The target is a DNA-binding transcriptional MerR regulator from Actinomycetes.

Target sequence: MRIGELSAATGVSSRSLRYYEQQGLLRSRRTANGYREYEPDAVEQVAFIQDLFSAGLSSKVIRDSLPLAGHTRTEADCSALLTRVREVRDELARQELRLAQRRKTLDSYLAGEATPRGMLAASPRQAADSTAD

Starting nanobody, numbered sequentially along the chain: EVQLVESGGGVVQPGGSLRLSCAASGFTISDYSMNWYRQAAGIERELIATISARGLIGYVDSVKGRFTISRDNSENTMYLQMNSLRAEDTGLYYCARYKRPFSPPFYWGQGTLVTVSS

All structures and binding outcomes here are computed predictions, not measurements.

## Mutant 1: L56M

Q: The starting design is the first reference. What does L56M, in the binder's CDR2, do?

A: It ranks worse. Leu56 rests against target Val43, whereas the methionine mutant has no reliable predicted pose. A longer, more flexible side chain may fit this spot less well.

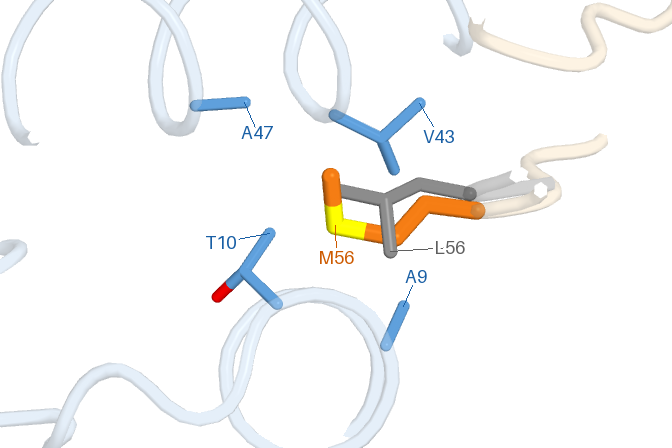
L56M near target Ala9, Thr10, Val43 and Ala47, with the old side chain gray, the new one orange and target residues blue. These views use one predicted model apiece and draw its polar contacts as dashes; a bond that most other predictions lack is treated as absent in the text.

## Mutant 2: L56V

Q: How does the shorter substitution L56V compare with the reference?

A: This also ranks worse, so Leu56 stays. The complex cannot be modelled with confidence, but both results suggest that target Val43 favors leucine's particular shape.

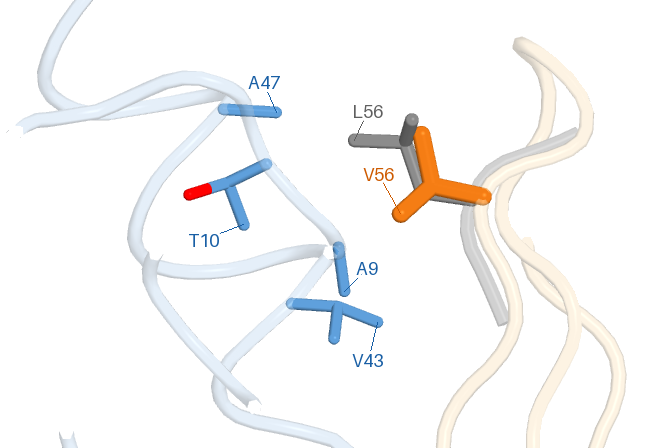
L56V laid onto the reference pose, near target Ala9, Thr10, Val43 and Ala47.

## Mutant 3: Y98R

Q: What follows from Y98R in CDR3?

A: The mutant ranks better and becomes the reference. Tyr98 touches and hydrogen-bonds to target Asp41, while Arg98 forms a salt bridge with it. Charge pairing on this acidic helix apparently outweighs the lost contacts of binder Lys99 with target Glu75 and binder Pro101 with target Phe48.

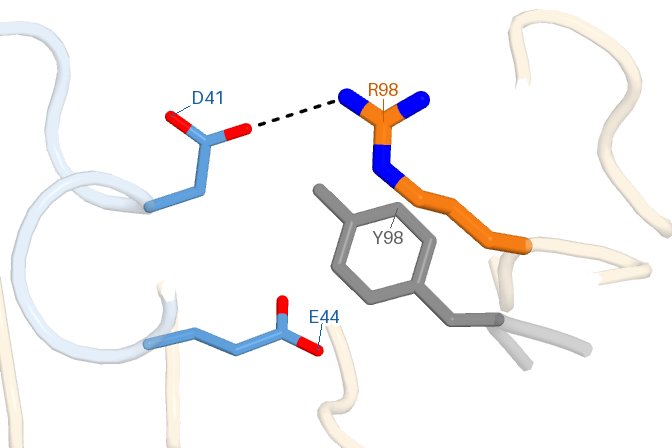
Y98R with target Asp41 and Glu44.

## Mutant 4: S33K and R54F

Q: How do S33K in CDR1 and R54F in CDR2 fare together?

A: They rank far worse and are dropped. In the reference, Ser33 hydrogen-bonds to target Glu44 and Arg54 forms a salt bridge with target Asp51. The mutant has no dependable pose, and this pairing cannot separate the two effects.

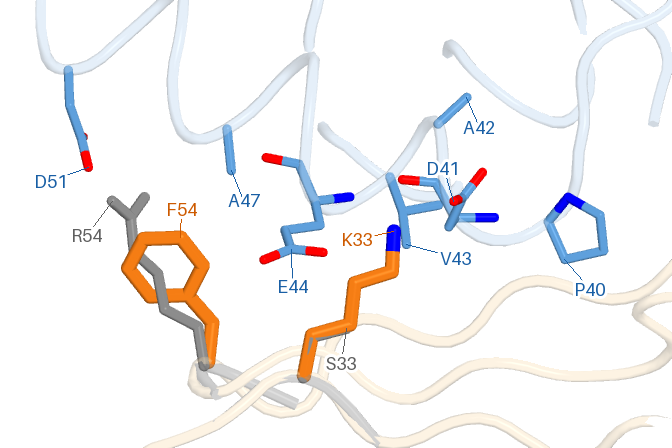
S33K and R54F laid onto the reference pose, near target Asp41, Glu44, Ala47 and Asp51.

## Mutant 5: T50R

Q: What is the effect of T50R in CDR2?

A: It ranks far worse. Thr50 sits against target Pro40 and Asp41 and hydrogen-bonds to the Asp41 backbone. No convincing pose emerges with arginine, which is probably too large here.

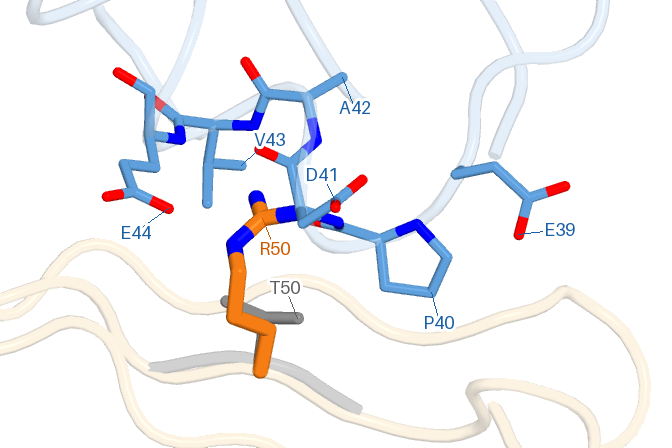
T50R laid onto the reference pose, beside target Glu39 through Glu44.

## Mutant 6: S33K

Q: Where does S33K rank on its own?

A: Far worse than the reference. Ser33 lies against target Glu44, and although lysine offers a complementary charge, the mutant's placement is uncertain, perhaps through crowding. S33K is thus harmful alone, leaving the effect of R54F unknown.

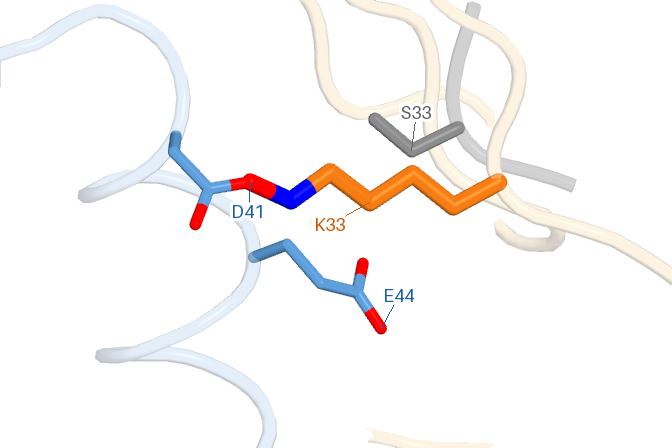
S33K with target Asp41 and Glu44.

## Mutant 7: S52T and Y59M

Q: What happens when CDR2 takes both S52T and Y59M?

A: The pair ranks better and is carried forward. Thr52 keeps serine's contact with target Glu44 and adds Val43, plausibly through its extra methyl group. Binder position 59 only grazes target Met1 and Pro40, before and after. Binder Val60 now meets target Pro40, while binder Leu56 leaves Val43. Neither substitution can be credited alone.

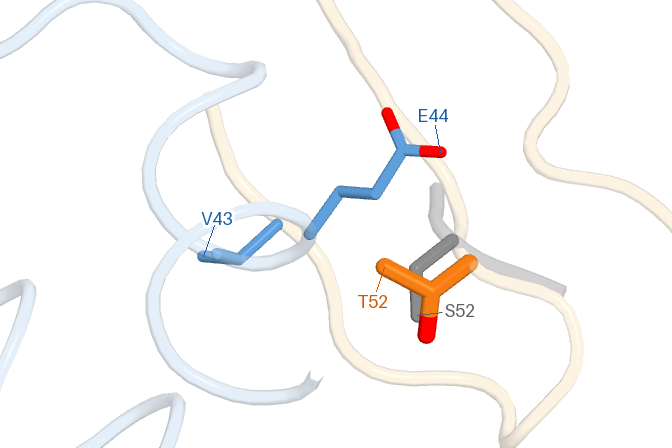
S52T with target Val43 and Glu44.

## Mutant 8: R100K

Q: How does R100K in CDR3 compare with the new reference?

A: It ranks about the same, so Arg100 stays. Lysine preserves the positive charge and the salt bridge to target Glu75. Binder Ser33 loses its packing against target Glu44, and binder Arg54 its hydrogen bond to the target's Ala47 backbone, at no evident cost.

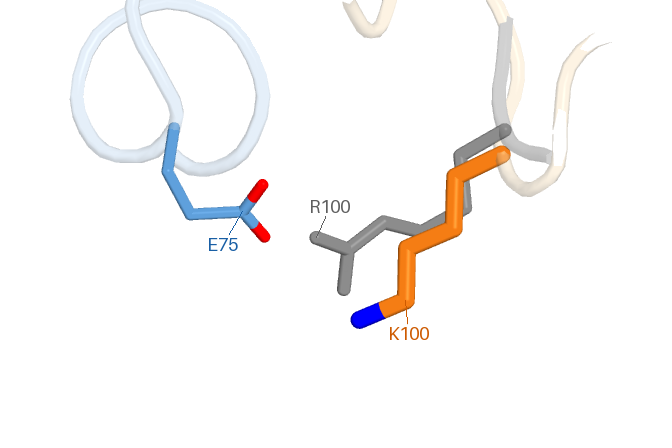
R100K with target Glu75.

## Mutant 9: F102L

Q: What does F102L do in CDR3?

A: The ranking hardly moves, and Phe102 is kept. Leucine retains the ring's contacts with target Glu44, Gln45 and Phe48, but loses the packing and backbone hydrogen bond to target Arg73. Binder Pro104 also leaves Arg73. An aromatic ring seems dispensable here.

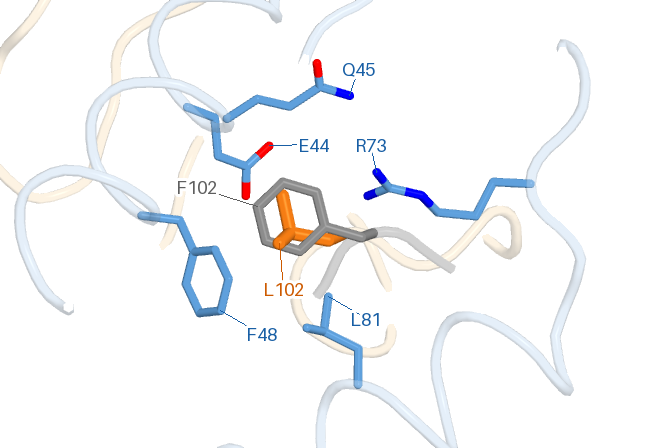
F102L with target Glu44, Gln45, Phe48, Arg73 and Leu81.

## Mutant 10: P104S

Q: How does the design respond to P104S in CDR3?

A: It ranks level with the reference and is not adopted. Pro104 leans on target Arg73, whereas serine only brushes His71, Thr72 and Arg73. Packing of binder Ser33 and Val60 against the target also disappears, so these contacts appear to contribute little.

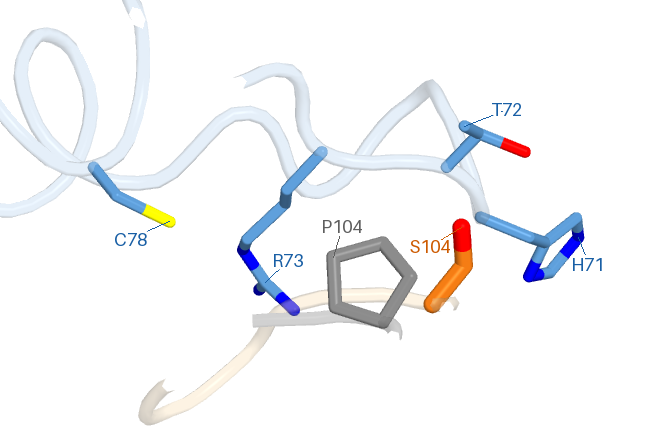
P104S with target His71, Thr72, Arg73 and Cys78.

## Mutant 11: R100E

Q: What comes of reversing a charge with R100E?

A: The rank is essentially unchanged, and the reference stands. Glu100 loses the salt bridge to target Glu75 and finds no lasting partner, while binder Arg54 loses its bond to the target's Ala47 backbone. The bridge seems to add little, perhaps because water screens it.

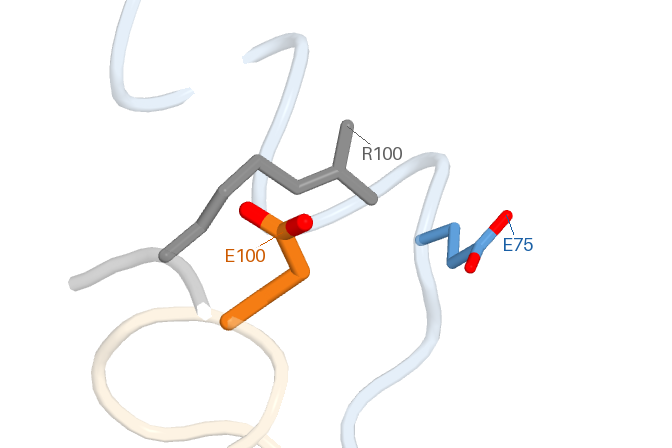
R100E with target Glu75.

## Mutant 12: S33H

Q: How does S33H fare in CDR1?

A: Histidine ranks worse. It still touches target Glu44 but lacks serine's hydrogen bond. Elsewhere, binder Ser103 gains a hydrogen bond to target Glu75, and binder Phe102 leaves target Gln45. As with lysine, added bulk may be the problem.

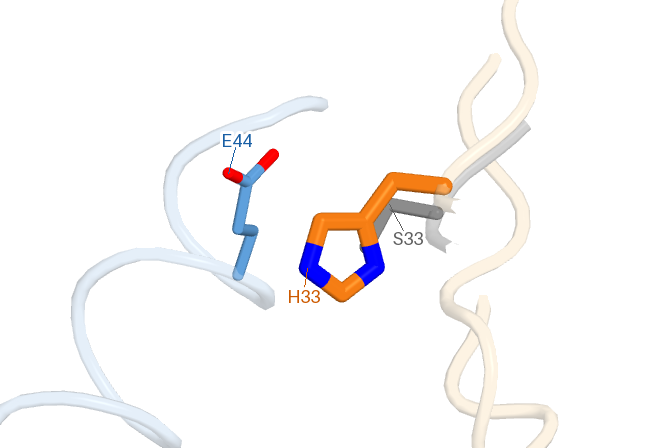
S33H with target Glu44.

## Mutant 13: F102V

Q: What happens with the smaller side chain of F102V?

A: The mutant ranks about the same and is not kept. Like leucine, valine holds target Glu44, Gln45 and Phe48 but gives up Arg73. Target Glu44 trades its hydrogen bond with binder Ser33 for a salt bridge with binder Arg98, and binder Thr50 reaches target Val43. A modest hydrophobic group appears sufficient.

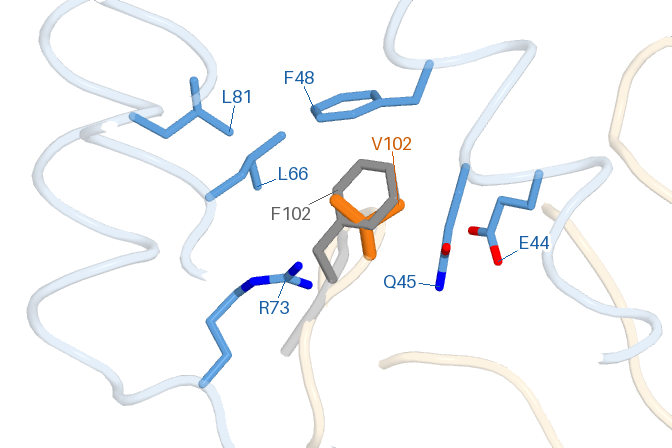
F102V with target Glu44, Gln45, Phe48, Leu66, Arg73 and Leu81.

## Mutant 14: F102D

Q: And with F102D, which puts an acid there?

A: This ranks worse. Asp102 forms a salt bridge with target Arg73 but abandons Glu44, Gln45 and Phe48. Binder Thr50 and Arg98 gain the same contacts as with valine, so lost nonpolar packing is the likely cause.

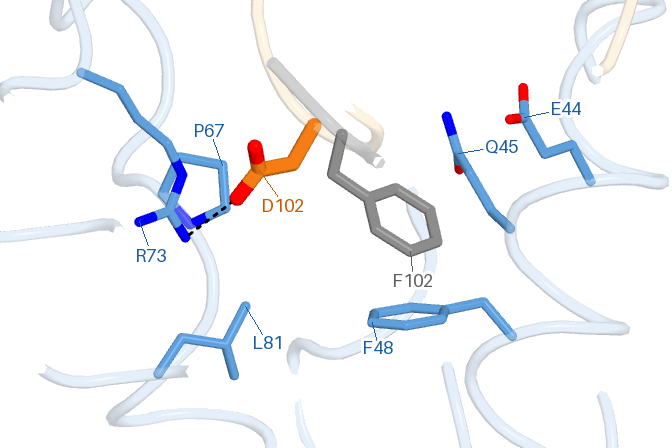
F102D with target Glu44, Gln45, Phe48, Pro67, Arg73 and Leu81.

## Mutant 15: S33Y and G58A

Q: What results from combining S33Y in CDR1 with G58A in CDR2?

A: The combination ranks far worse. In the reference, Ser33 bonds to target Glu44 and Gly58 skims target Met1, Pro40 and Val43. The mutant yields no trustworthy pose. Tyrosine's bulk fits the pattern at position 33, but alanine may contribute too.

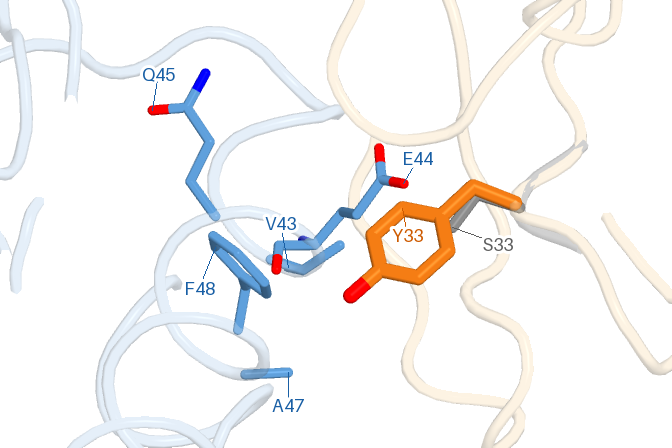
S33Y laid onto the reference pose, near target Val43, Glu44, Gln45, Ala47 and Phe48.

## Mutant 16: G58N

Q: Where does the single substitution G58N rank?

A: Far worse, so glycine stays. The mutant's pose is unresolved, and glycine's faint contacts with target Met1, Pro40 and Val43 do not explain the drop. The site may lack room for a side chain or need glycine's backbone flexibility.

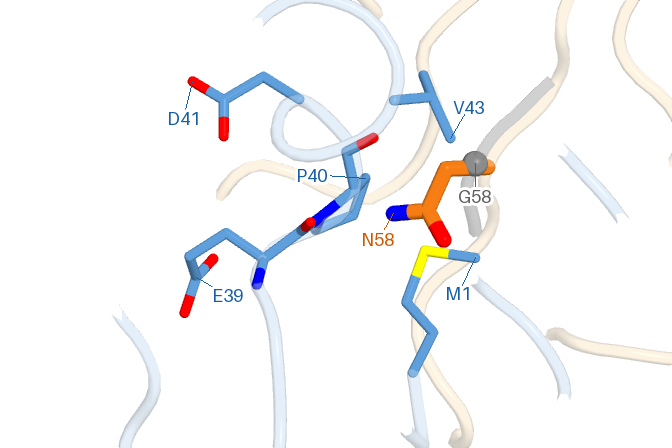
G58N laid onto the reference pose, near target Met1, Glu39, Pro40, Asp41 and Val43.

## Mutant 17: P105K

Q: What does P105K do in CDR3?

A: It ranks better and becomes the reference. Pro105 has no stable target contact, whereas Lys105 lies against target Glu75. Binder Arg100 gains packing with target Cys78 and a hydrogen bond to Ser79. Binder Leu56 regains target Val43, though binder Phe102 leaves target Gln45. Both the positive charge and a loop freed of a proline may help.

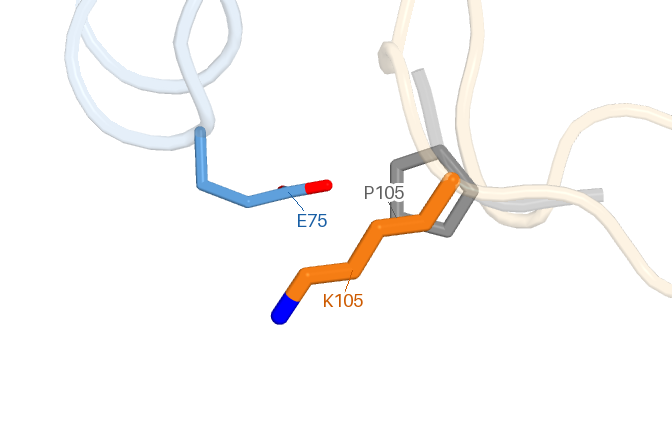
P105K with target Glu75.

## Mutant 18: T50R

Q: How does T50R fare on this updated reference?

A: Again it ranks far worse. Arg50 forms salt bridges with target Asp41 and Glu44 but loses threonine's contact with Pro40, and binder Thr52 parts from target Val43. The new charge pairs apparently cannot make up for disturbed packing.

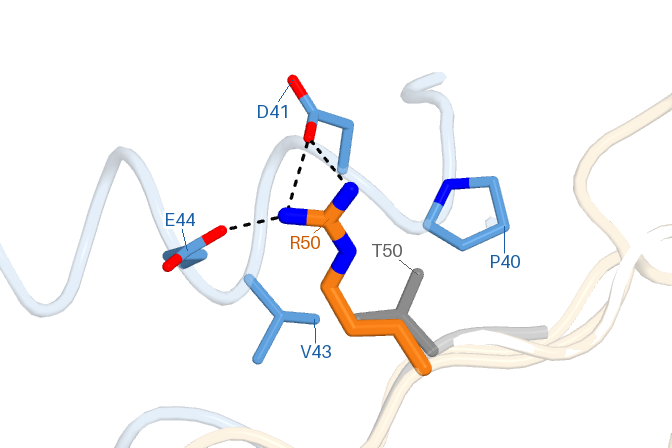
T50R with target Pro40, Asp41, Val43 and Glu44.

## What the predictions favor

The best design is mutant 17, carrying S52T, Y59M, Y98R and P105K. It ranks far better than the start, and its interface is predicted with moderate confidence.

Its sequence: EVQLVESGGGVVQPGGSLRLSCAASGFTISDYSMNWYRQAAGIERELIATITARGLIGMVDSVKGRFTISRDNSENTMYLQMNSLRAEDTGLYYCARRKRPFSPKFYWGQGTLVTVSS

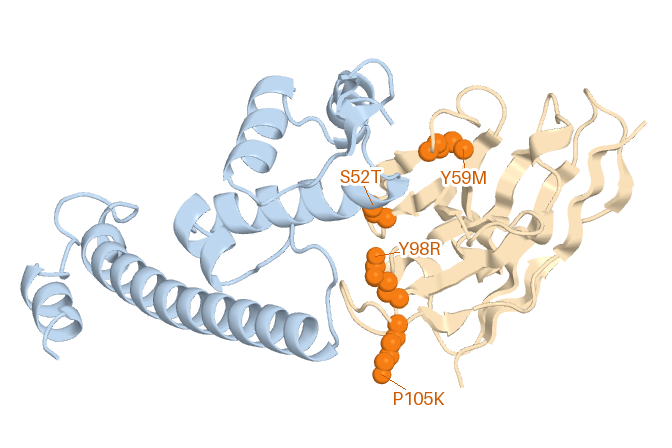
The final complex, with the target pale blue, the binder pale orange and side chains that differ from the start as orange spheres.

The predictions favor a close fit against the target helix around Pro40 to Glu44. On the binder, that means small residues at Ser33, Thr50 and Gly58, and leucine at 56. Thr52 also contacts this helix, though it is tested only alongside Met59. In CDR3, the favored residues are arginine at 98 facing target Asp41, lysine at 105 beside target Glu75, and a hydrophobic side chain at 102 against target Phe48. Binder positions 100 and 104 tolerate the substitutions tried. Binder Leu47, Arg54 and Lys64 also contact the target, but their individual importance is untested.

The changes to avoid are bulk at binder positions 33, 50 and 58, methionine or valine at 56, and aspartate at 102. Even on this acidic surface, added positive charge appears to improve predicted binding only where there is room for it.